# Mutational analysis of an antibody Fv modelled against a putative reductase

The target was a putative reductase from Actinomycetes, possibly a single domain of the protein.

Target sequence: MADLPAAVSIVTTTSATGELHGATISAVTSLSKTPPMLLVCLDANSETLAALEIGRGFLVHIVSESQQDVAMAFAGKGKEKFEKTEWSLSGSGCPRFDEATVVFECSVESMTPGGDHTIVVGNILAIDHAADRSPVVYHRQRMFATSSQ

Starting Fv: VH: DVQLQESGPSLVKPSQTLSLTCSVTGDSVSNVPWSWIRKFPGNRLEYMGYVFNKRNKYYNPSLKSRISITRDTSKNQYYLDLNSVTTEDTATYYCANAAFAYWGQGTLVTVSA VL: DIVLTQSPATLSVTPGNSVSLSCRASQSVGNNLHWYQQKSHESPRLLIKYASQRESGIPSRFSGSGSGTDFTLSINSVETEDFGMYFCQQRYKRNSTFGGGTKLEIK

Folding the sequences together gives this model.
């Protein structure tokens, strides 16, 4: 699996009690055009997954090359990552990293176990993207910017 | 569950600073941004801003020169300071979480001489 | 600032009938439009998020529709507990704004 390139993404959400959660992931894919849907895979033991439930808002950030430090910070555990990073709040009250290549604003449609991960299907409610930013790809345990062509 | 309670004076004189406290109970608040909203006579609501920490906060531009929102995580409290008040600042003040899912009961503050 | 205009200002209805409340934005807010109910002496209660998504615990008689600039909150078969103020809110811009409200009252 380390040889499979994947876009580096950050999932953020806000729990029912208003607590912020977020995790760097590499398992993101489009799922449906009509209705617009994506899926993400979250570690079954993550606090970010534990904060999700059907209908909960969450954001999927396709990380840009300027955000590699943020992506590394959200690959670790601990609540200090929100203290040490700069973000704004989305319409659903979730942390948004405005310099991302794309931000998908989602609500949870379903959650299905898959081994040591859970597949979270999201309805895409809004998309914000910046065509002039290069995404970061995770491959062989390293992150690379996708340079122009 | 999370409970929010506003406290502070109900009467403030013009030109003074309005200072309110939001006390949070029922869960940890160390990782939660908090908002202030006010409701004027006549049912107009105004978003005032939020605070998480010194780096991550936002103030309504119409209030930016007069407003400060701060927190004290050791006391589980968040604060609103509004400087140089006028009678137009008479309103019910609510604290809420940033998703607007939990609201305090509100506290009426009257600004009059 | 994005101005939200709610109409009508007051809506009188006999319980059991259905109503629609309008919210119009001065510029597009996409789907980032949310609806609240506020009864007398209570705090606002979130009903609908992202224009059409019902918040957990909200009765199915409440529904929302619209996108961009024109939004509607519908209440099918109004119940006596539904009377009160209704507000729309946009969260598209960091400076979130609210509409002026619609008072739903018994006819």
């Amino acid at each position: 699996m380390a040889d499979l390139p994947a876009a580096v993404s950050i999932v953020t959400t806000t729990s029912a009690t208003g607590e912020l959660h977020g995790a760097t992931i590499s398992a993101v894919t489009s799922l449906s055009k009509t209705p617009p849907m994506l899926l993400v895979c979250l570690d079954a033991n993550s606090e970010t997954l534990a904060a999700l439930e059907i209908g909960r808002g969450f954001l999927v950030h396709i990380v840009s090359e300027s955000q590699q430090d943020v992506a590394m910070a959200f690959a670790g555990k601990g609540k200090e990552k929100f203290e040490k990073t700069e973000w704004s709040l989305s319409g659903s009250g979730c942390p948004r990293f405005d310099e991302a290549t794309v931000v998908f604003e989602c609500s949870v449609e379903s959650m299905t176990p898959g081994g040591d991960h859970t597949i979270v299907v999201g309805n895409i409610l809004a998309i914000d993207h910046a065509a002039d930013r290069s995404p970061v790809v995770y491959h062989r345990q390293r992150m690379f910017a996708t340079s122009s062509q | 569950d999370v409970q929010l309670q506003e406290s502070g004076p109900s009467l403030v004189k013009p030109s003074q600073t309005l200072s309110l406290t939001c006390s949070v109970t029922g869960d940890s608040v160390s990782n939660v941004p908090w908002s202030w909203i006010r409701k004027f006579p006549g049912n107009r609501l105004e978003y005032m801003g939020y605070v998480f920490n010194k780096r991550n906060k936002y103030y309504n531009p119409s209030l930016k020169s007069r407003i400060s929102i701060t927190r004290d995580t050791s006391k589980n409290q968040y604060y609103l300071d509004l400087n140089s008040v006028t009678t137009e600042d008479t309103a019910t003040y609510y604290c809420a979480n940033a998703a607007f899912a939990y609201w305090g009961q509100g506290t009426l503050v009257t600004v009059s001489a | 600032d994005i101005v939200l205009t709610q109409s009508p200002a007051t809506l009188s209805v006999t319980p059991g009938n259905s109503v629609s409340l309008s919210c119009r934005a001065s510029q597009s807010v996409g789907n980032n439009l949310h609806w609240y109910q506020q009864k007398s002496h209570e705090s606002p209660r979130l009903l609908i998020k992202y224009a059409s998504q019902r918040e957990s615990g909200i009765p199915s008689r409440f529904s929302g529709s619209g996108s961009g600039t024109d939004f509607t909150l519908s209440i099918n078969s109004v119940e006596t507990e539904d009377f009160g103020m209704y507000f729309c809110q946009q969260r598209y811009k960091r400076n979130s704004t609210f509409g002026g409200g619609t008072k739903l009252e018994i006819k």

The site comprised target residues 16–20, 53–57, 82–92, 105–107 and 125–126, mostly strands and loops, with a helical stretch at Phe82–Lys84. Residues were numbered sequentially along each chain. All structures and effects were computational predictions, not measurements. Each mutant was built from and compared with the best design so far, termed the reference, initially the starting Fv.

## 1. Heavy Y50S + heavy R55P + light N31D

This combination was predicted to destabilize the complex severely, and no reliable binding mode emerged. In the reference, heavy Tyr50 (CDR-H2) lay against target Leu89, while heavy Arg55 (CDR-H2) and light Asn31 (CDR-L1) hydrogen-bonded to the backbone of target Glu83 and Leu125, respectively. Serine offers little packing surface, and proline and aspartate lack side-chain donors, so any of these mutations could have contributed.

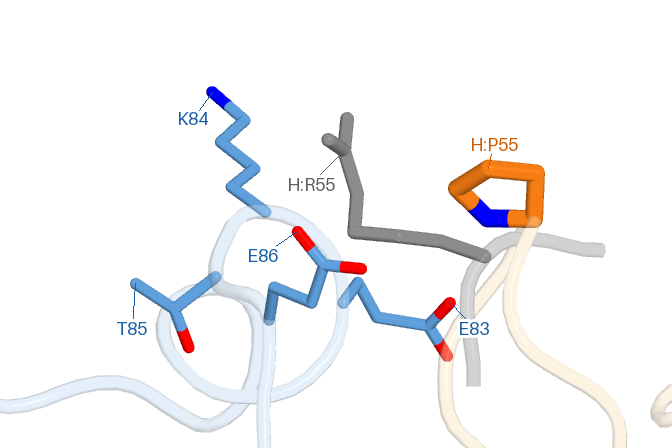
Heavy R55P overlaid on the reference pose near target Glu83–Glu86, with the old side chain gray, the new one orange and target residues blue. Only one of the repeated predictions is pictured each time, with dashes for its possible hydrogen bonds; the description keeps to bonds found in a majority of the models.

## 2. Heavy N31R + heavy N97S + light Y50V

The modelled interface deteriorated. Heavy Asn31 (CDR-H1) had paired backbones with target Leu20, whereas arginine bonded to the Thr17 backbone instead. Light Tyr50 (CDR-L2) had contacted target Leu125 and hydrogen-bonded to Ser92 and Glu105, but valine, shorter and without a hydroxyl, only grazed Gly55. Heavy position 97 (CDR-H3) made no persistent contact in either form.

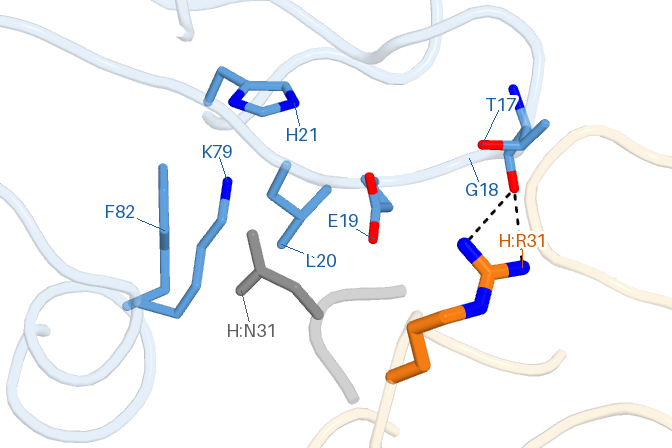
Heavy N31R beside target Thr17–His21, Lys79 and Phe82.

## 3. Heavy N53K + heavy N56I + light N32Y

Predicted binding was greatly reduced, and the Fv could not be placed reliably. In the reference CDR-H2, Asn53 hydrogen-bonded to target Glu83, and Asn56 to the backbone of Phe82, Thr85 and Trp87. Isoleucine cannot reproduce an amide's bonds, and lysine may have been too long. Light Asn32 (CDR-L1) had made only marginal contact, and the effect of tyrosine there was unresolved.

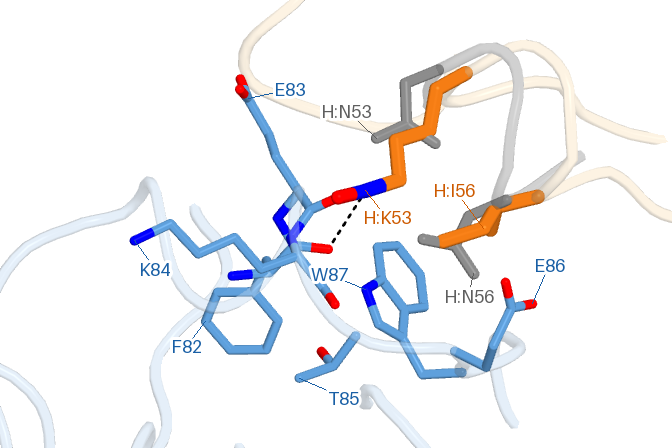
Heavy N56I and N53K beside target Phe82–Trp87.

## 4. Heavy N31L + heavy A98K + light Y50R

These mutations were predicted to be strongly deleterious, leaving no dependable model of the complex. Heavy Ala98 (CDR-H3) had rested against target Leu89, a nonpolar neighbor probably ill suited to lysine. The mutant also replaced heavy Asn31, beside target Glu19, and light Tyr50, whose ring had lain against Leu125, so the cause was not isolated.

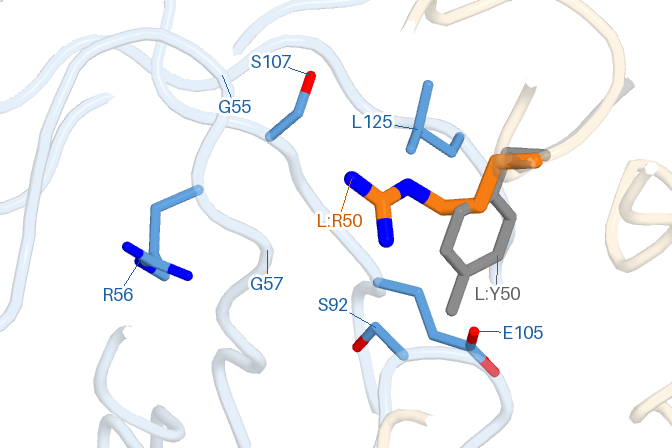
Light Y50R overlaid on the reference pose near target Gly55–Gly57, Ser92, Glu105 and Leu125.

## 5. Light R94Q

Predicted binding was essentially unchanged, and the reference was retained. Arg94 (CDR-L3) had only brushed target Ser88, and glutamine similarly skimmed Ser88 and Leu89. The positive charge therefore appeared dispensable, and the loss of a hydrogen bond between light Gln53 and target Ser107 had no evident cost.

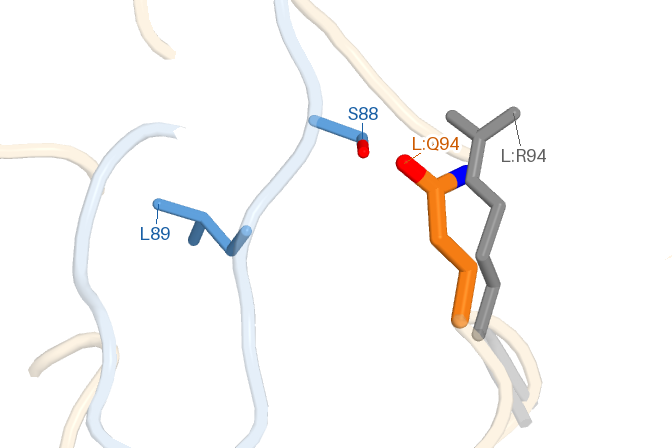
Light R94Q near target Ser88 and Leu89.

## 6. Heavy V32I + light N32M + light R94Q

The modelled interface improved greatly, and this mutant became the reference. Heavy Ile32 (CDR-H1) kept valine's contacts with target Gly18 and Glu19. Light Met32, longer and less polar than the marginal asparagine, settled against target Ser92, Ser107 and Leu125, while light Gln94 now bonded to the Leu89 backbone.

The pose shifted. Heavy Asn97 gained a hydrogen bond to the target Thr17 backbone, and light Lys49 formed a salt bridge with Glu53, although it also approached the like-charged Arg56. Light Tyr50 left target Ser92. Because R94Q alone had been neutral, the gain probably required at least one of the other mutations.

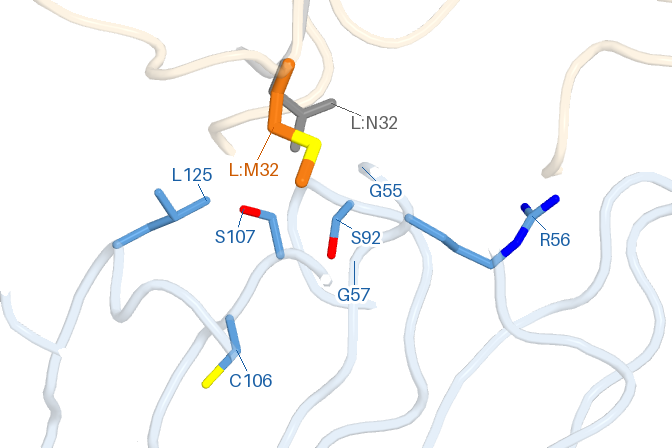
Light N32M near target Ser92, Ser107 and Leu125, with the previous binder overlaid on the new pose.

## 7. Heavy R55Q + light R91H + light Y92H

This set was predicted to diminish binding. Heavy Gln55 stayed against target Glu86 but lost arginine's bond to the Glu83 backbone. In CDR-L3, His91 moved its backbone pairing from target Ser92 to Gly91, and His92 lacked tyrosine's bond to the Leu125 backbone. The heavy Asn97 bond and light Lys49 salt bridge also disappeared, suggesting a cost spread across both chains.

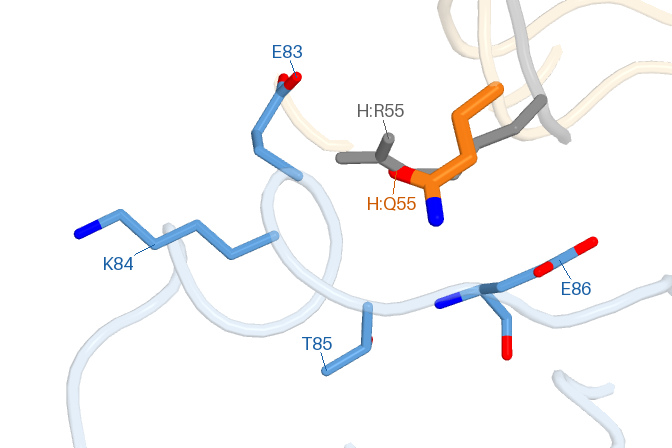
Heavy R55Q beside target Glu83–Glu86.

## 8. Heavy P33V + heavy N53Y + heavy R55D

A large destabilization of the complex was predicted. Val33 (CDR-H1) preserved proline's contacts with target Leu20 and Leu89. Tyr53, however, rested on target Glu83 without asparagine's hydrogen bonds, and Asp55 disengaged, plausibly repelled by Glu83 and Glu86. Heavy Asn56 lost its bonds to target Phe82 and Thr85, and framework heavy Arg71 its salt bridge with Glu83, suggesting that this polar network was interdependent.

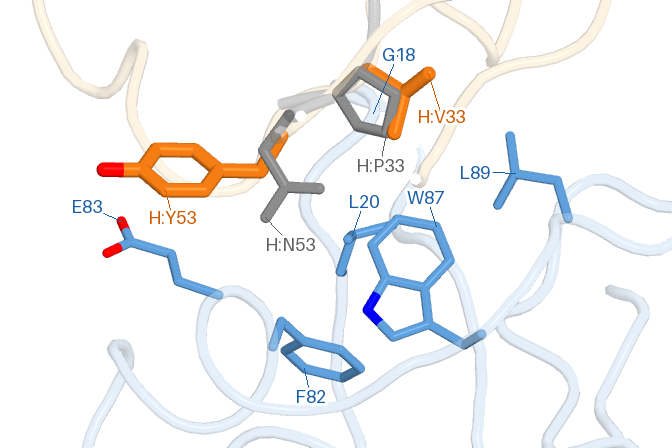
Heavy P33V and N53Y near target Leu20, Phe82, Glu83, Trp87 and Leu89.

## 9. Heavy F52R

This single mutation was predicted to diminish binding drastically, and no credible pose was obtained. Phe52 (CDR-H2) had nestled among target Leu20, Phe82, Glu83 and Trp87. Arginine presumably brought a poorly solvated charge into this largely hydrophobic cluster, which the nearby glutamate did not offset.

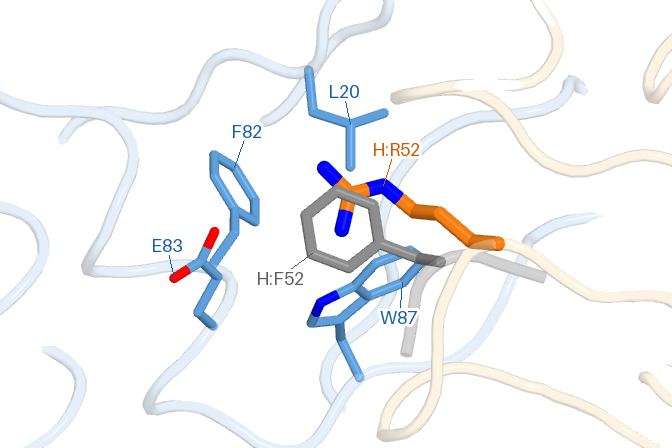
Heavy F52R among target Leu20, Phe82, Glu83 and Trp87.

## 10. Light M32H + light R91Q + light Y92F

Predicted binding was reduced. His32 hydrogen-bonded to target Glu105 and touched Ala126, but gave up methionine's packing against Ser92, Ser107 and Leu125. Gln91 contacted target Gly91 without arginine's backbone pairing to Ser92, and Phe92 lost tyrosine's hold on Leu125. The new polar bond apparently did not compensate for these losses.

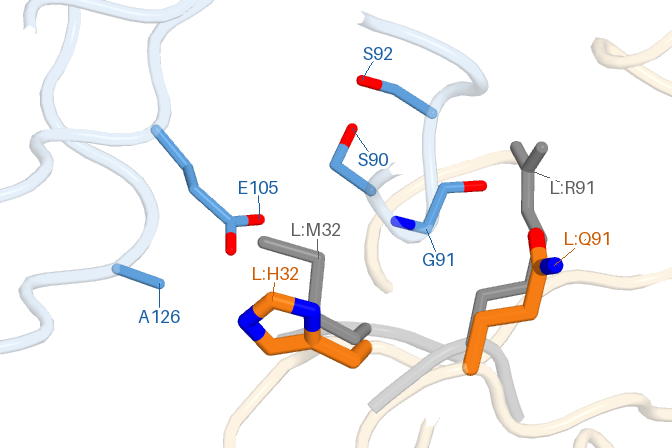
Light M32H and R91Q near target Ser90–Ser92, Glu105 and Ala126, with the previous binder overlaid on the new pose.

## 11. Heavy I32L

The mutation was predicted to be beneficial and was carried into the reference. Leucine contacted target Gly18 and Glu19 just as isoleucine had, so its direct partners did not explain the gain. Heavy Ala101 (CDR-H3) newly met target Thr17, suggesting that the different side-chain branching let the neighboring loop sit closer.

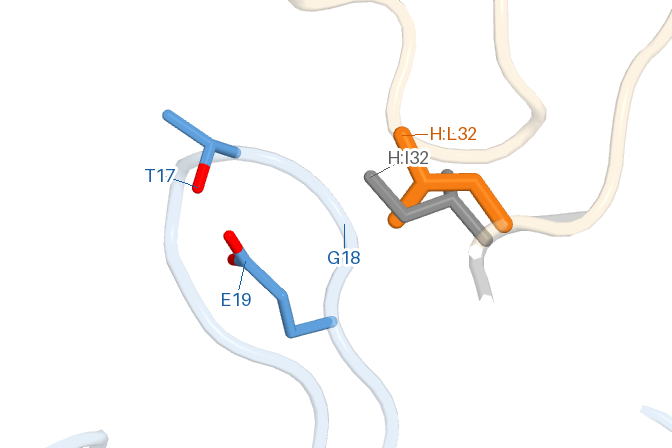
Heavy I32L beside target Thr17–Glu19.

## 12. Heavy P33W + light N31H + light Q94R

The modelled interface deteriorated sharply. Heavy Trp33 kept proline's contact with target Leu89 but exchanged Leu20 for Gly93. The pose shifted, perhaps to accommodate the bulky ring, parting heavy Phe52 from target Phe82 and breaking the bonds from heavy Asn53 and Asn97 to the target backbone. Light His31 engaged target Leu125 more closely than asparagine had, but light Arg94 lay against Ser88 without glutamine's bond to Leu89.

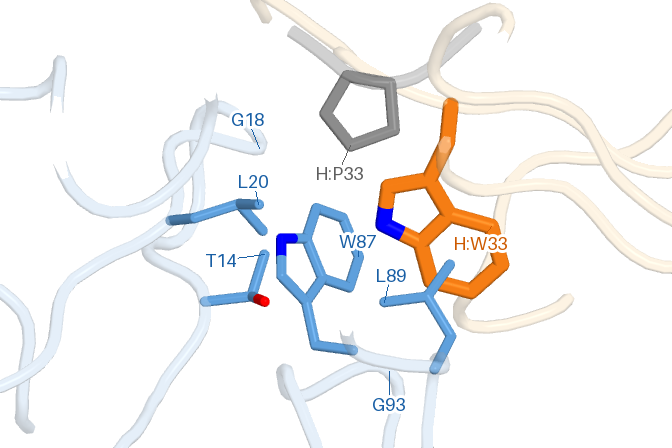
Heavy P33W near target Leu20, Trp87, Leu89 and Gly93.

## 13. Light R91Q + light Y92F + light N95P

These CDR-L3 mutations were predicted to boost binding, and the mutant became the reference. Gln91 preserved the backbone pairing with target Ser92, and Phe92 traded tyrosine's hydrogen bond for nonpolar packing against Leu125 and Ala126. Light Gln94 also gained contact with target Ser90. Position 95 made no lasting contact before or after, although proline may have stiffened the loop.

R91Q + Y92F had also appeared in mutant 10, whose predicted binding fell. The pair's effect thus seemed to depend on context, here light Met32, light Pro95 and heavy Leu32.

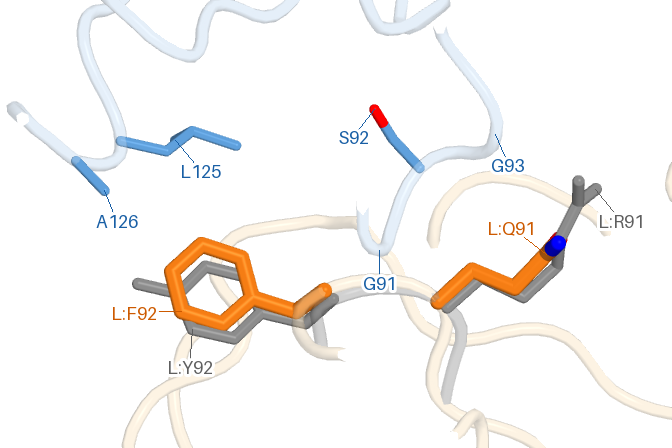
Light Y92F and R91Q near target Gly91–Gly93, Leu125 and Ala126.

## 14. Heavy P33L + heavy F52W + light F92V

The combination was predicted to destabilize the complex. Heavy Leu33 added target Trp87 to proline's contacts, while heavy Trp52 bonded to Glu83 but lost Phe82. Heavy Asn53 and Asn56 lost bonds to the target Glu83 and Phe82 backbone, possibly displaced by the larger side chains. Light Val92 no longer reached target Leu125 or Ala126.

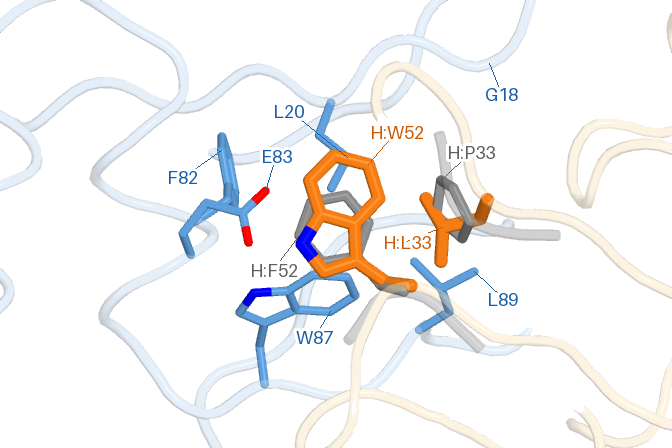
Heavy F52W and P33L near target Leu20, Phe82, Glu83, Trp87 and Leu89.

## 15. Heavy P33D + heavy A98M + heavy Y102R

A strongly deleterious effect was predicted, with no trustworthy binding mode. Pro33 had lain against target Leu20 and Leu89, where aspartate would probably bury an unpaired charge. In CDR-H3, Ala98 had lightly touched target Leu89 and Tyr102 had rested on Thr17, so crowding by methionine or loss of the aromatic ring may also have mattered.

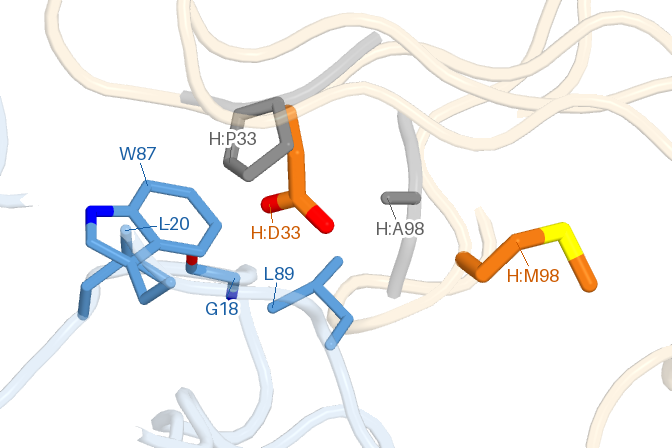
Heavy P33D and A98M overlaid on the reference pose near target Gly18, Leu20, Trp87 and Leu89.

## Final design and requirements of the site

Mutant 13 was the best design overall, with a confidently modelled interface and predicted binding far above that of the starting Fv. It carried heavy V32L and light N32M + R91Q + Y92F + R94Q + N95P.

Final Fv: VH: DVQLQESGPSLVKPSQTLSLTCSVTGDSVSNLPWSWIRKFPGNRLEYMGYVFNKRNKYYNPSLKSRISITRDTSKNQYYLDLNSVTTEDTATYYCANAAFAYWGQGTLVTVSA VL: DIVLTQSPATLSVTPGNSVSLSCRASQSVGNMLHWYQQKSHESPRLLIKYASQRESGIPSRFSGSGSGTDFTLSINSVETEDFGMYFCQQQFKQPSTFGGGTKLEIK

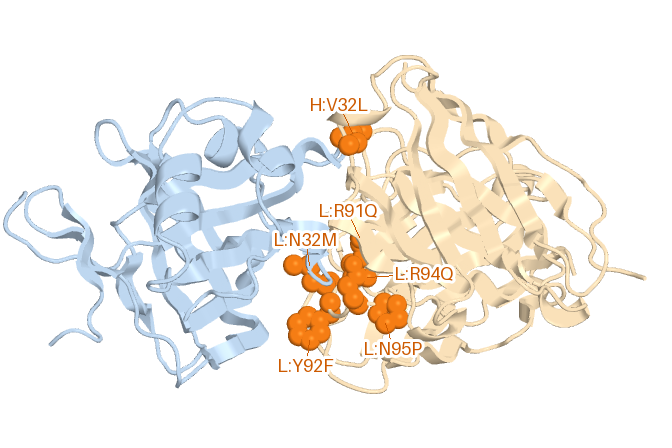
The final complex, with the target pale blue, the binder pale orange and side chains differing from the start shown as orange spheres.

The predictions favored a hydrophobic center, with heavy Phe52, Pro33 and Tyr50 covering target Leu20, Phe82, Trp87 and Leu89. Beside it, they favored hydrogen-bond donors, namely heavy Asn53, Arg55 and Asn56, along the backbone of target Phe82–Trp87. Leucine was preferred at heavy 32, against target Gly18 and Glu19, with CDR-H3 resting on Thr17.

On the light chain, the favored arrangement placed nonpolar Met32 and Phe92 around target Leu125, Tyr50 against Glu53–Arg56, and Gln91 and Gln94 on the backbone of Ser92 and Leu89, supported by Pro95.

The clearest change to avoid was arginine in place of heavy Phe52. Less certainly, because they were tested only in combination, the predictions also disfavored replacing heavy Pro33, enlarging heavy Ala98, removing either Tyr50 ring, disturbing the CDR-H2 donors, or placing an acidic side chain near target Glu83 and Glu86.